# Side-chain swaps in a nanobody designed against an HD-superfamily phosphohydrolase

The starting design was a 120-residue nanobody (VHH), modelled against helices and adjoining loops of a predicted metal-dependent HD-superfamily phosphohydrolase from Sphingobacteriaceae. All structures and effects on binding were computed with a structure prediction model, and none was measured.

Target sequence: MKHAFLFLLVMATTLANAVADDGARLKATYLEILKPYGADEALLDRCWEEVVEAYTGPRRHYHNLEHLANFERHLHSCKDSLEDFETAYLAMIYHDVVYFTTDGTNEDQSAAFADRHLALLGYPADKVARCHALIMATKTHAGSTDSDTNYFVDADMAILGADPAAYQRYVANIRQEYGASPQFDRGRQRVLQHFLDMDRLFKTDLFFDRFEKQARKNIAAELRSLQAN

Starting design: EVQLVESGGGLVQPGGSLTLSCAASGSSIDKYTMAWYRQAPGKKRELVAGIYKLGATAYMDSVKGRFTISRDNAKNSVYLQMNSLRAEDTAVYYCAAHKGMRLDGDPDYWGQGTLVTVSS

In silico complex, binder last:
């Protein structure tokens, strides 16, 4: 019992430190990308404060800093295939900054939020527009003729192909964000069936080879569970 | 502590326009994310629009494209321009202030509300 209690305490402390390290890494990379475009440090810090406040809200059980850190890891895994890593990184930071569970325009509004911040920070207008387009692509996760878009939406969806324990945590967290209702369960079933009906869930060979099989297993198992109720 | 006083509510016909104002005192609004909420009869109070400290905005789906939130930190005021009003926009409208930078939590401060009625 003492060894089990100490082991659990050490693991909890290690996890809290890992989350804090993720936030610091995300901020450092955000600043590194944006500092060359000429905004002063105070403005950069204020923009980051708005971003981090959004992702640490009390109802952000999934769409939080951990989601961004996971997305970041997936973007790094395909970095050599991305034409504009800077813009993909910024799109990742902003893509869920506006998130209301009763609203169907979250991606539109997150893109507009990014437009405002990036313009203030002096990011080039053509790259701001590209960031906007990447965020908008997370609305449908449809295939694109643009390679960066396909890697970006695949990285956002990689959680679907996670090991079963991680997938179950994701499912629980999403359910908690939406307030766990029959309406949510019906909507979830429709989304999961839509994913299963697609010829391929992941658009790029990199993410398809890694995640497609497990994602289909995870989604089918969750759909069966929802239908059994 | 900030005090918030709404004005500009009233009776308006469907398709009409109305501007709500929120005057703040006791503290500068530049420290807050500002928002408008509304409560229709028999309904829960719901976020209508928010405006962050740096001017980014968020809107509920049913008002996007029709309502515009703005802030004027120099006048310590927040506005809601409401266009193309519909009967379902009838509610008491509340100005609110959030100490944090986010709209998904409860506001820290509320105004007393101003009634908007959309009817023929």
């Amino acid at each position: 019992m003492k060894h089990a209690f100490l082991f659990l305490l050490v693991m909890a402390t290690t996890l809290a430190n890992a989350v804090a390290d993720d936030g610091a890494r995300l901020k450092a990379t955000y600043l590194e990308i944006l500092k060359p475009y000429g905004a002063d440090e105070a403005l950069l810090d204020r923009c980051w404060e708005e971003v981090v406040e959004a992702y640490t809200g009390p109802r952000r059980h999934y769409h939080n800093l951990e989601h961004l850190a996971n997305f970041e890891r997936h973007l790094h895994s395909c970095k050599d295939s991305l034409e504009d890593f800077e813009t993909a990184y910024l799109a990742m930071i902003y893509h869920d900054v506006v998130y209301f569970t009763t609203d169907g325009t979250n991606e539109d509004q997150s893109a507009a939020f990014a437009d405002r911040h990036l313009a203030l920070l002096g990011y080039p207008a053509d790259k701001v527009a590209r960031c906007h387009a990447l965020i908008m692509a997370t609305k449908t996760h449809a295939g694109s003729t643009d390679s960066d878009t396909n890697y970006f939406v695949d990285a956002d969806m990689a959680i679907l192909g996670a090991d079963p324990a991680a997938y179950q945590r994701y499912v629980a967290n999403i359910r908690q964000e939406y307030g766990a209702s029959p309406q949510f369960d019906r909507g979830r079933q429709r989304v999961l069936q839509h994913f299963l009906d697609m010829d391929r869930l992941f658009k790029t060979d990199l993410f398809f080879d890694r995640f497609e099989k497990q994602a289909r297993k995870n989604i089918a198992a969750e759909l069966r569970s929802l239908q059994a109720n | 502590e900030v005090q918030l006083v709404e004005s500009g509510g009233g009776l308006v016909q469907p398709g009409g326009s109305l501007t709500l104002s929120c005057a703040a005192s006791g503290s500068s609004i530049d420290k807050y994310t500002m928002a408008w909420y509304r409560q229709a009869p028999g309904k829960k109070r719901e976020l209508v629009a928010g405006i962050y400290k740096l001017g980014a905005t968020a809107y509920m789906d049913s008002v996007k494209g029709r309502f515009t939130i703005s802030r004027d930190n120099a006048k310590n005021s927040v506005y809601l321009q409401m266009n193309s009003l519909r009967a379902e926009d009838t509610a008491v409208y509340y100005c609110a202030a959030h100490k944090g930078m986010r709209l998904d939590g409860d506001p820290d401060y509320w105004g007393q509300g101003t009634l908007v009625t959309v009817s023929s």

Residues are numbered sequentially along each chain, without an antibody numbering scheme. In CDR2, Y52 and A56 lay against target F113, and L54 against target R46, C47 and E50. In CDR3, M101 rested on target E50 and E53, while L103 joined framework L47 at target F100. Framework K64 formed a salt bridge with target D108. Each variant was compared with the reference, the best design up to that point.

## A58→V and D106→E

In CDR2, A58 only grazed target F100 and Q109, and in CDR3, D106 had no stable contact. Together the swaps were predicted to improve binding, and both entered the reference. V58 packed against target V98 and Q109, and binder M60 gained contact with target F100. E106 still made no lasting contact, so added packing by valine is the likelier explanation, although neither swap was tested alone.

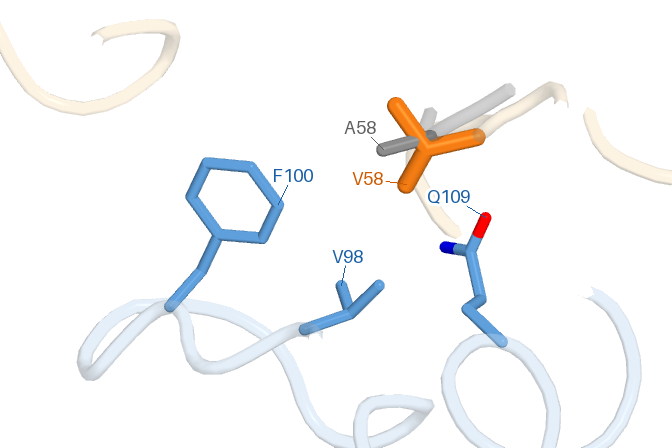
A58→V beside target V98, F100 and Q109, with the old side chain in gray, the new one in orange and target residues in blue. Each close-up shows one of several predicted models, with close polar atoms joined by dashes; a bond that most other predictions lack is treated as absent in the text.

## Y52→K

Lysine replaced the CDR2 tyrosine that rested on target F113. Predicted affinity decreased sharply, and the swap was dropped. K52 lay against target E50 and F113, but despite some gains elsewhere, binder M60 and L103 lost target F100, and binder M101 lost target F113. A flexible, charged chain probably could not support the surrounding hydrophobic packing as the ring had.

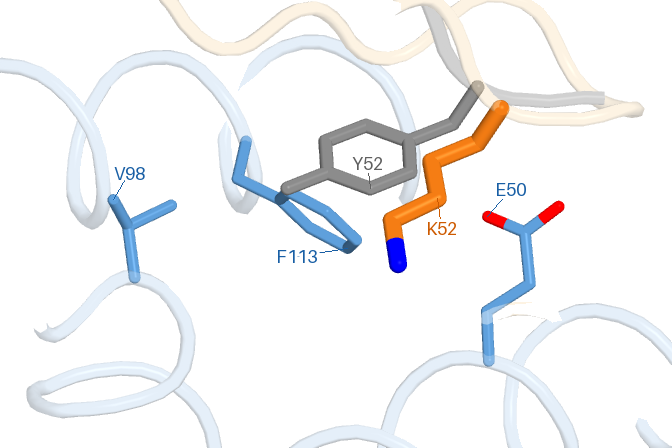
Y52→K with target E50, V98 and F113.

## K53→R

In the reference, K53 of CDR2 made only marginal contact with target E50. The arginine variant was superior by the score and became the reference. R53 formed salt bridges with target E50 and E53, and its backbone hydrogen-bonded to E50. Since the charge was unchanged, the gain probably came from the reach and breadth of the guanidinium group, which suits neighbouring carboxylates on a helix.

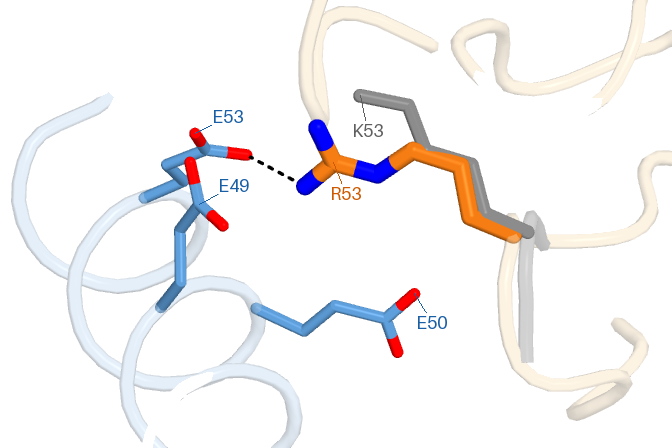
K53→R with target E49, E50 and E53.

## D104→G

This swap removed a CDR3 side chain that brushed target R59 and F100. Predicted binding was essentially unchanged, and the reference was retained. Glycine touched the same residues just as lightly, suggesting that the aspartate contributed little at this stage.

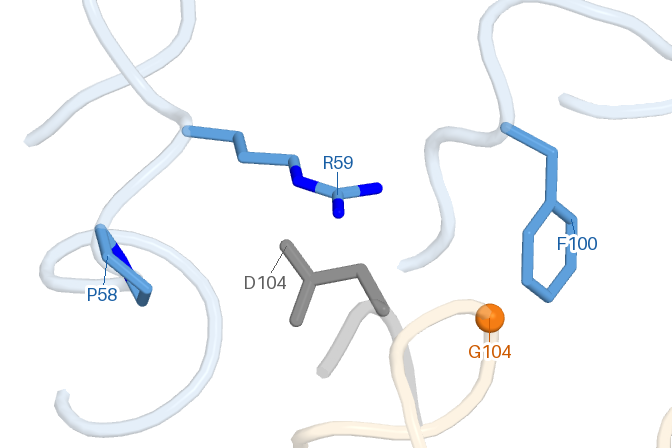
D104→G with target P58, R59 and F100.

## G55→V and M101→L

Binder G55 skimmed target R116, while binder M101 lay across target E50, E53, A54 and F113. The pair was predicted to impair binding severely and was discarded. V55 engaged target R116 and L120, but binder L54 and A56 lost their contacts with R116. L101 kept target E50 and E53 and added E49, while losing A54 and F113. Either crowding in CDR2 or the shorter reach of leucine could account for the loss.

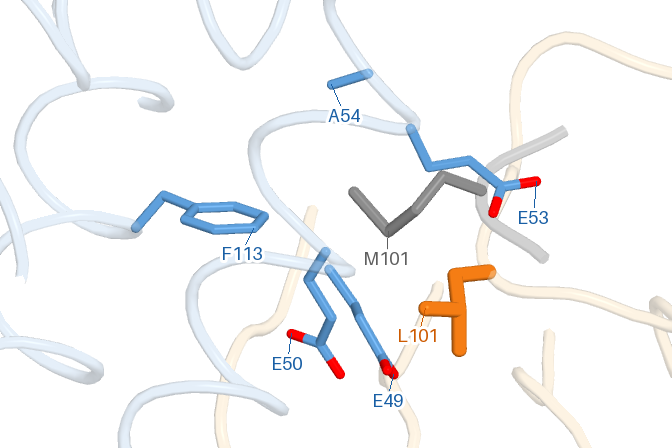
M101→L with target E49, E50, E53, A54 and F113.

## R53→N and A56→Q

Binder R53 bridged target E50 and E53, and binder A56 sat against target F113 and R116. This variant was markedly inferior by the score, so the reference stood. N53 hydrogen-bonded to target R46 but had no charge with which to keep the salt bridges, and the bridge from binder K64 to target D108 also disappeared. Q56 retained the partners of alanine. Lost charge pairing is a plausible cause, though a cost from the bulkier glutamine cannot be excluded.

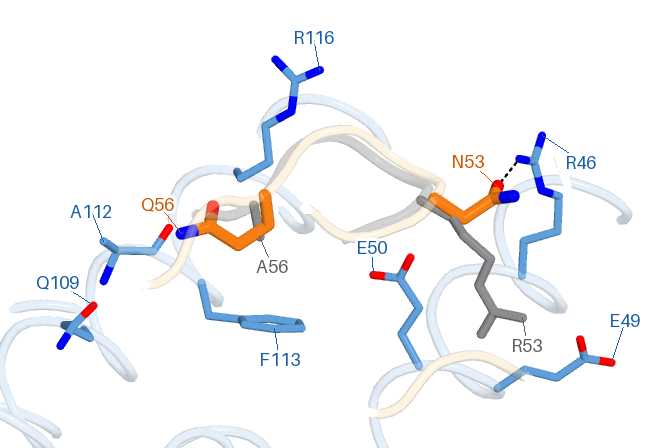
R53→N and A56→Q with target residues including R46, E50, F113 and R116.

## Y52→V and R53→Y

These swaps replaced the ring on target F113 and the arginine paired with target E50 and E53. A large decrease in predicted affinity followed, and neither was kept. The model could not place the nanobody reliably, so no new contacts could be assigned. Removing aromatic packing and charge pairing together may have left CDR2 poorly anchored.

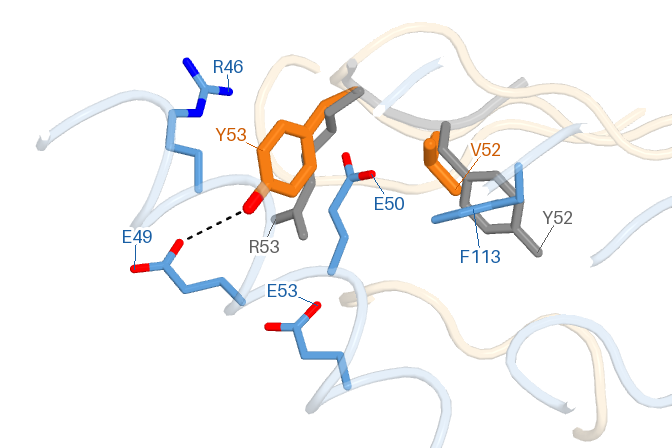
Y52→V and R53→Y with target R46, E49, E50, E53 and F113.

## R102→H

In the reference, R102 of CDR3 had no persistent partner on the target. Histidine increased predicted affinity and was carried forward. H102 hydrogen-bonded to the backbone of target E53 and packed against target A54 and G57. Binder M101 lost its own hydrogen bond to target E53, but binder D104 gained a salt bridge with target R59 and packing on target F100. The compact polar ring appeared to fit where the target helix gives way to a loop, and may have helped seat the rest of CDR3.

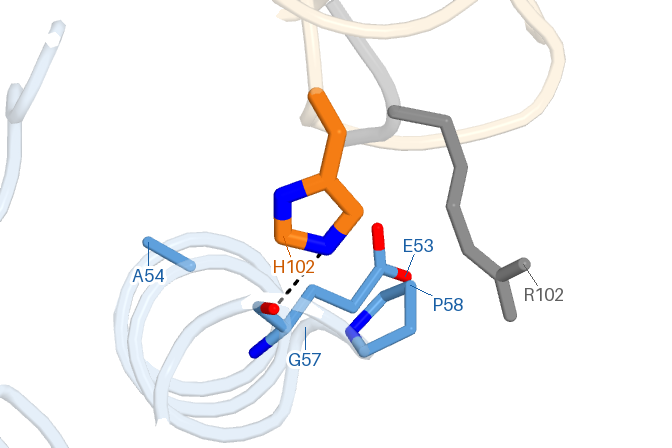
R102→H with target E53, A54, G57 and P58.

## M101→H

Histidine was next placed at binder position 101, where methionine spanned target E50, E53, A54 and F113. The swap was predicted to impair binding and was not adopted. H101 held no stable contact, and the salt bridge between binder D104 and target R59 was lost. A rigid polar ring probably could not follow the surface that the flexible methionine had covered.

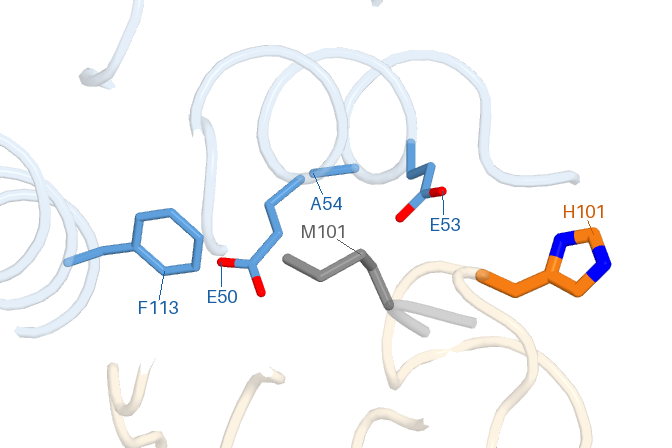
M101→H with target E50, E53, A54 and F113.

## L103→I

Binder L103, which rested on target F100, was exchanged for its isomer. The two designs were comparable by the score, and leucine stayed. I103 packed on the same ring, suggesting that this hydrophobic contact tolerated either branching pattern.

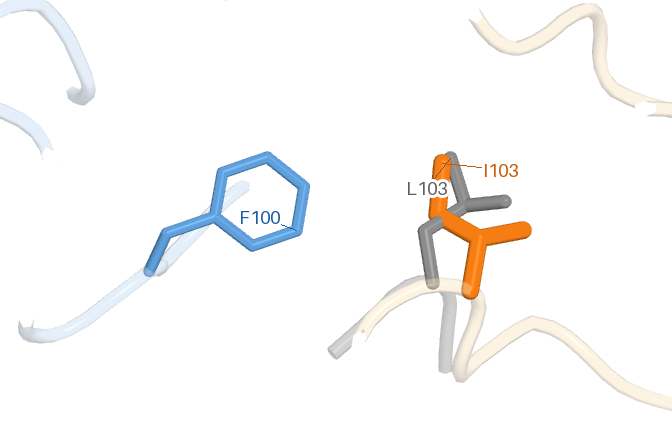
L103→I with target F100.

## M101→K

Lysine replaced the methionine lying across target E50, E53, A54 and F113. Predicted affinity decreased, leaving the reference as it was. K101 only grazed target E53, and binder D104 again lost its bridge to target R59. Despite the nearby glutamates, lysine formed no salt bridge, so the position seemed to depend on nonpolar packing that extended to target A54 and F113.

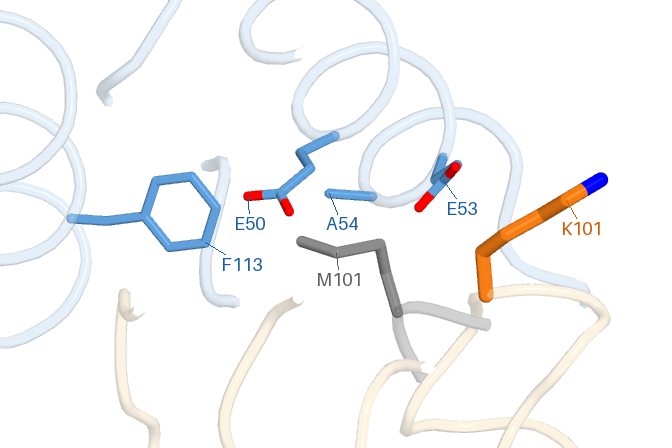
M101→K with target E50, E53, A54 and F113.

## Y52→H

The binder tyrosine on target F113 was exchanged for a smaller, more polar ring. By the score the variant was far inferior, and it was set aside. No dependable binding pose emerged, so contacts could not explain the result. Imidazole may have offered too little hydrophobic surface for this site.

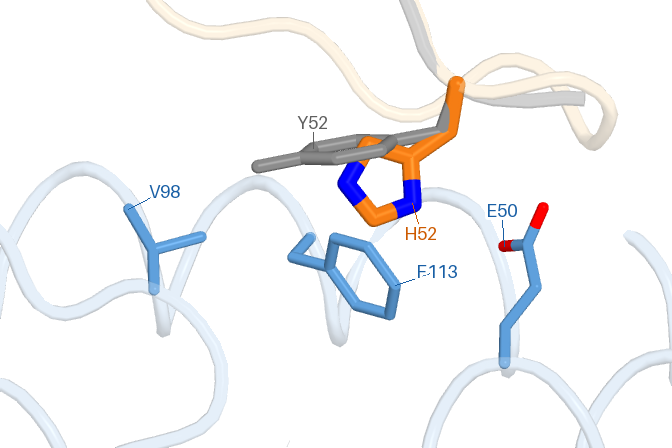
Y52→H, laid onto the earlier design's pose, with target E50, V98 and F113.

## Y52→K and L54→I

Binder Y52 contacted target F113. Binder L54 packed against target R46, C47, E50 and H117, with backbone hydrogen bonds to target E50 and R116. The combination was predicted to impair binding greatly and was rejected. The placement of the nanobody became uncertain. Y52→K had already been very costly alone in an earlier reference and could have sufficed here, leaving the effect of isoleucine unresolved.

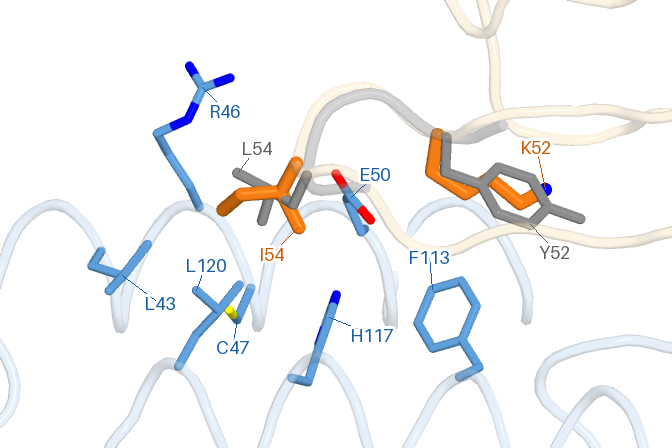
Y52→K and L54→I with target residues including R46, C47, E50, F113 and H117.

## Y52→F

This swap removed only the hydroxyl from the ring facing target F113. Predicted affinity stayed about level, and the reference kept tyrosine. F52 preserved the packing on target F113. Set beside the lysine and histidine variants, this suggested that a largely nonpolar six-membered ring mattered and that the hydroxyl was dispensable.

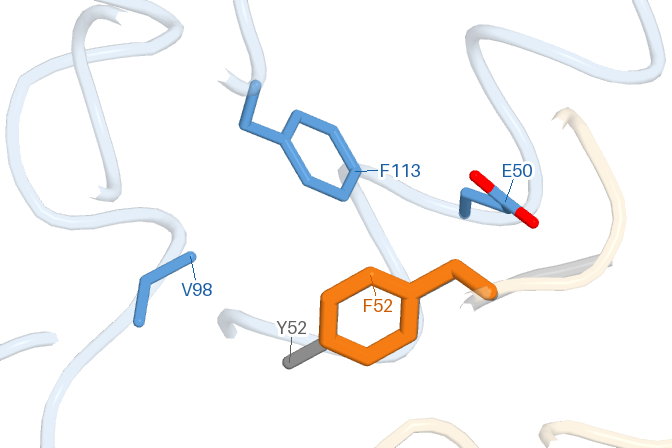
Y52→F with target E50, V98 and F113.

## Y59→T and H102→L

Binder Y59 hydrogen-bonded through its backbone to target Q109. Binder H102 bonded to the backbone of target E53 and lay against target A54 and G57. With both swaps, predicted affinity decreased steeply, and the reference was unchanged. T59 kept the backbone bond, whereas L102 lost the contacts of histidine and merely brushed target F100. Binder D104 also lost its salt bridge to target R59 and its packing on target F100. The contacts pointed to position 102 as the likelier cause, but the swaps were not separated.

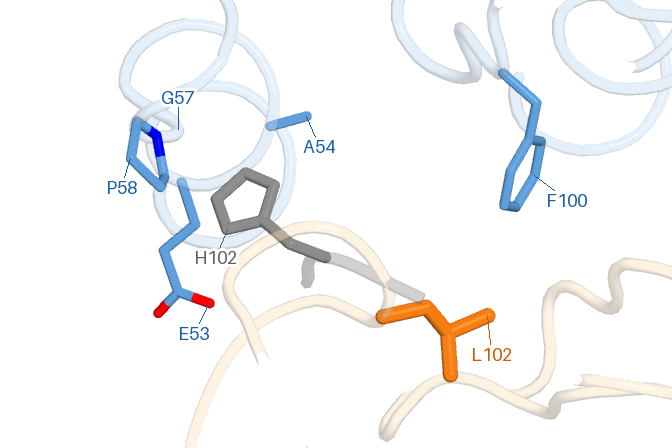
H102→L with target E53, A54, G57, P58 and F100.

## The final design: K53→R, A58→V, R102→H and D106→E

The best design overall was the reference established by R102→H. It carried these four swaps, had a confidently predicted interface, and was far superior to the starting design by the score.

Final design: EVQLVESGGGLVQPGGSLTLSCAASGSSIDKYTMAWYRQAPGKKRELVAGIYRLGATVYMDSVKGRFTISRDNAKNSVYLQMNSLRAEDTAVYYCAAHKGMHLDGEPDYWGQGTLVTVSS

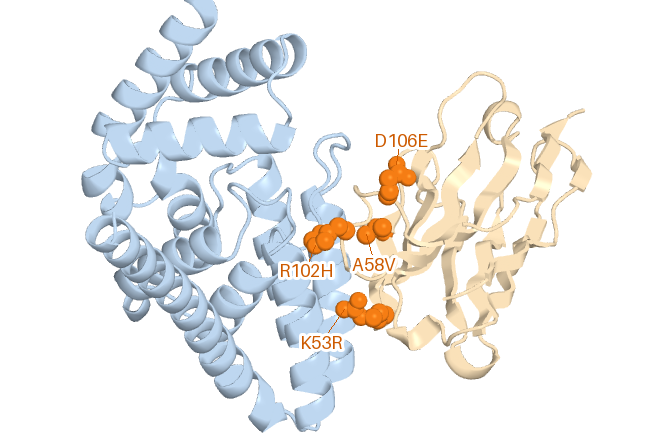
The final complex, with the target in pale blue, the binder in pale orange and side chains that differ from the start as orange spheres.

In CDR2, the predictions favored tyrosine or phenylalanine at position 52 against target F113, and arginine at 53 beside target E50 and E53. Valine at 58 added packing on target V98 and Q109, although it was introduced only alongside D106→E. Binder L54, G55 and A56 lay along the target helices and are reasonable to retain, with the caveat that each was changed only in a double swap.

In CDR3, the predictions favored methionine at 101, reaching target A54 and F113, and histidine at 102, combining packing with a hydrogen bond to the target backbone. Leucine or isoleucine served at 103, covering target F100 together with framework L47 and M60. Binder K64 and D104 supplied salt bridges to target D108 and R59, respectively, though D104 had been dispensable before its bridge formed.

The predictions argued against lysine or histidine at binder positions 52 and 101, even with target glutamates nearby, and against the double swaps that removed binder R53, M101 or H102. Overall, they favored nonpolar cover for target F113 and F100, with charged and polar groups placed where their shape let them reach a partner.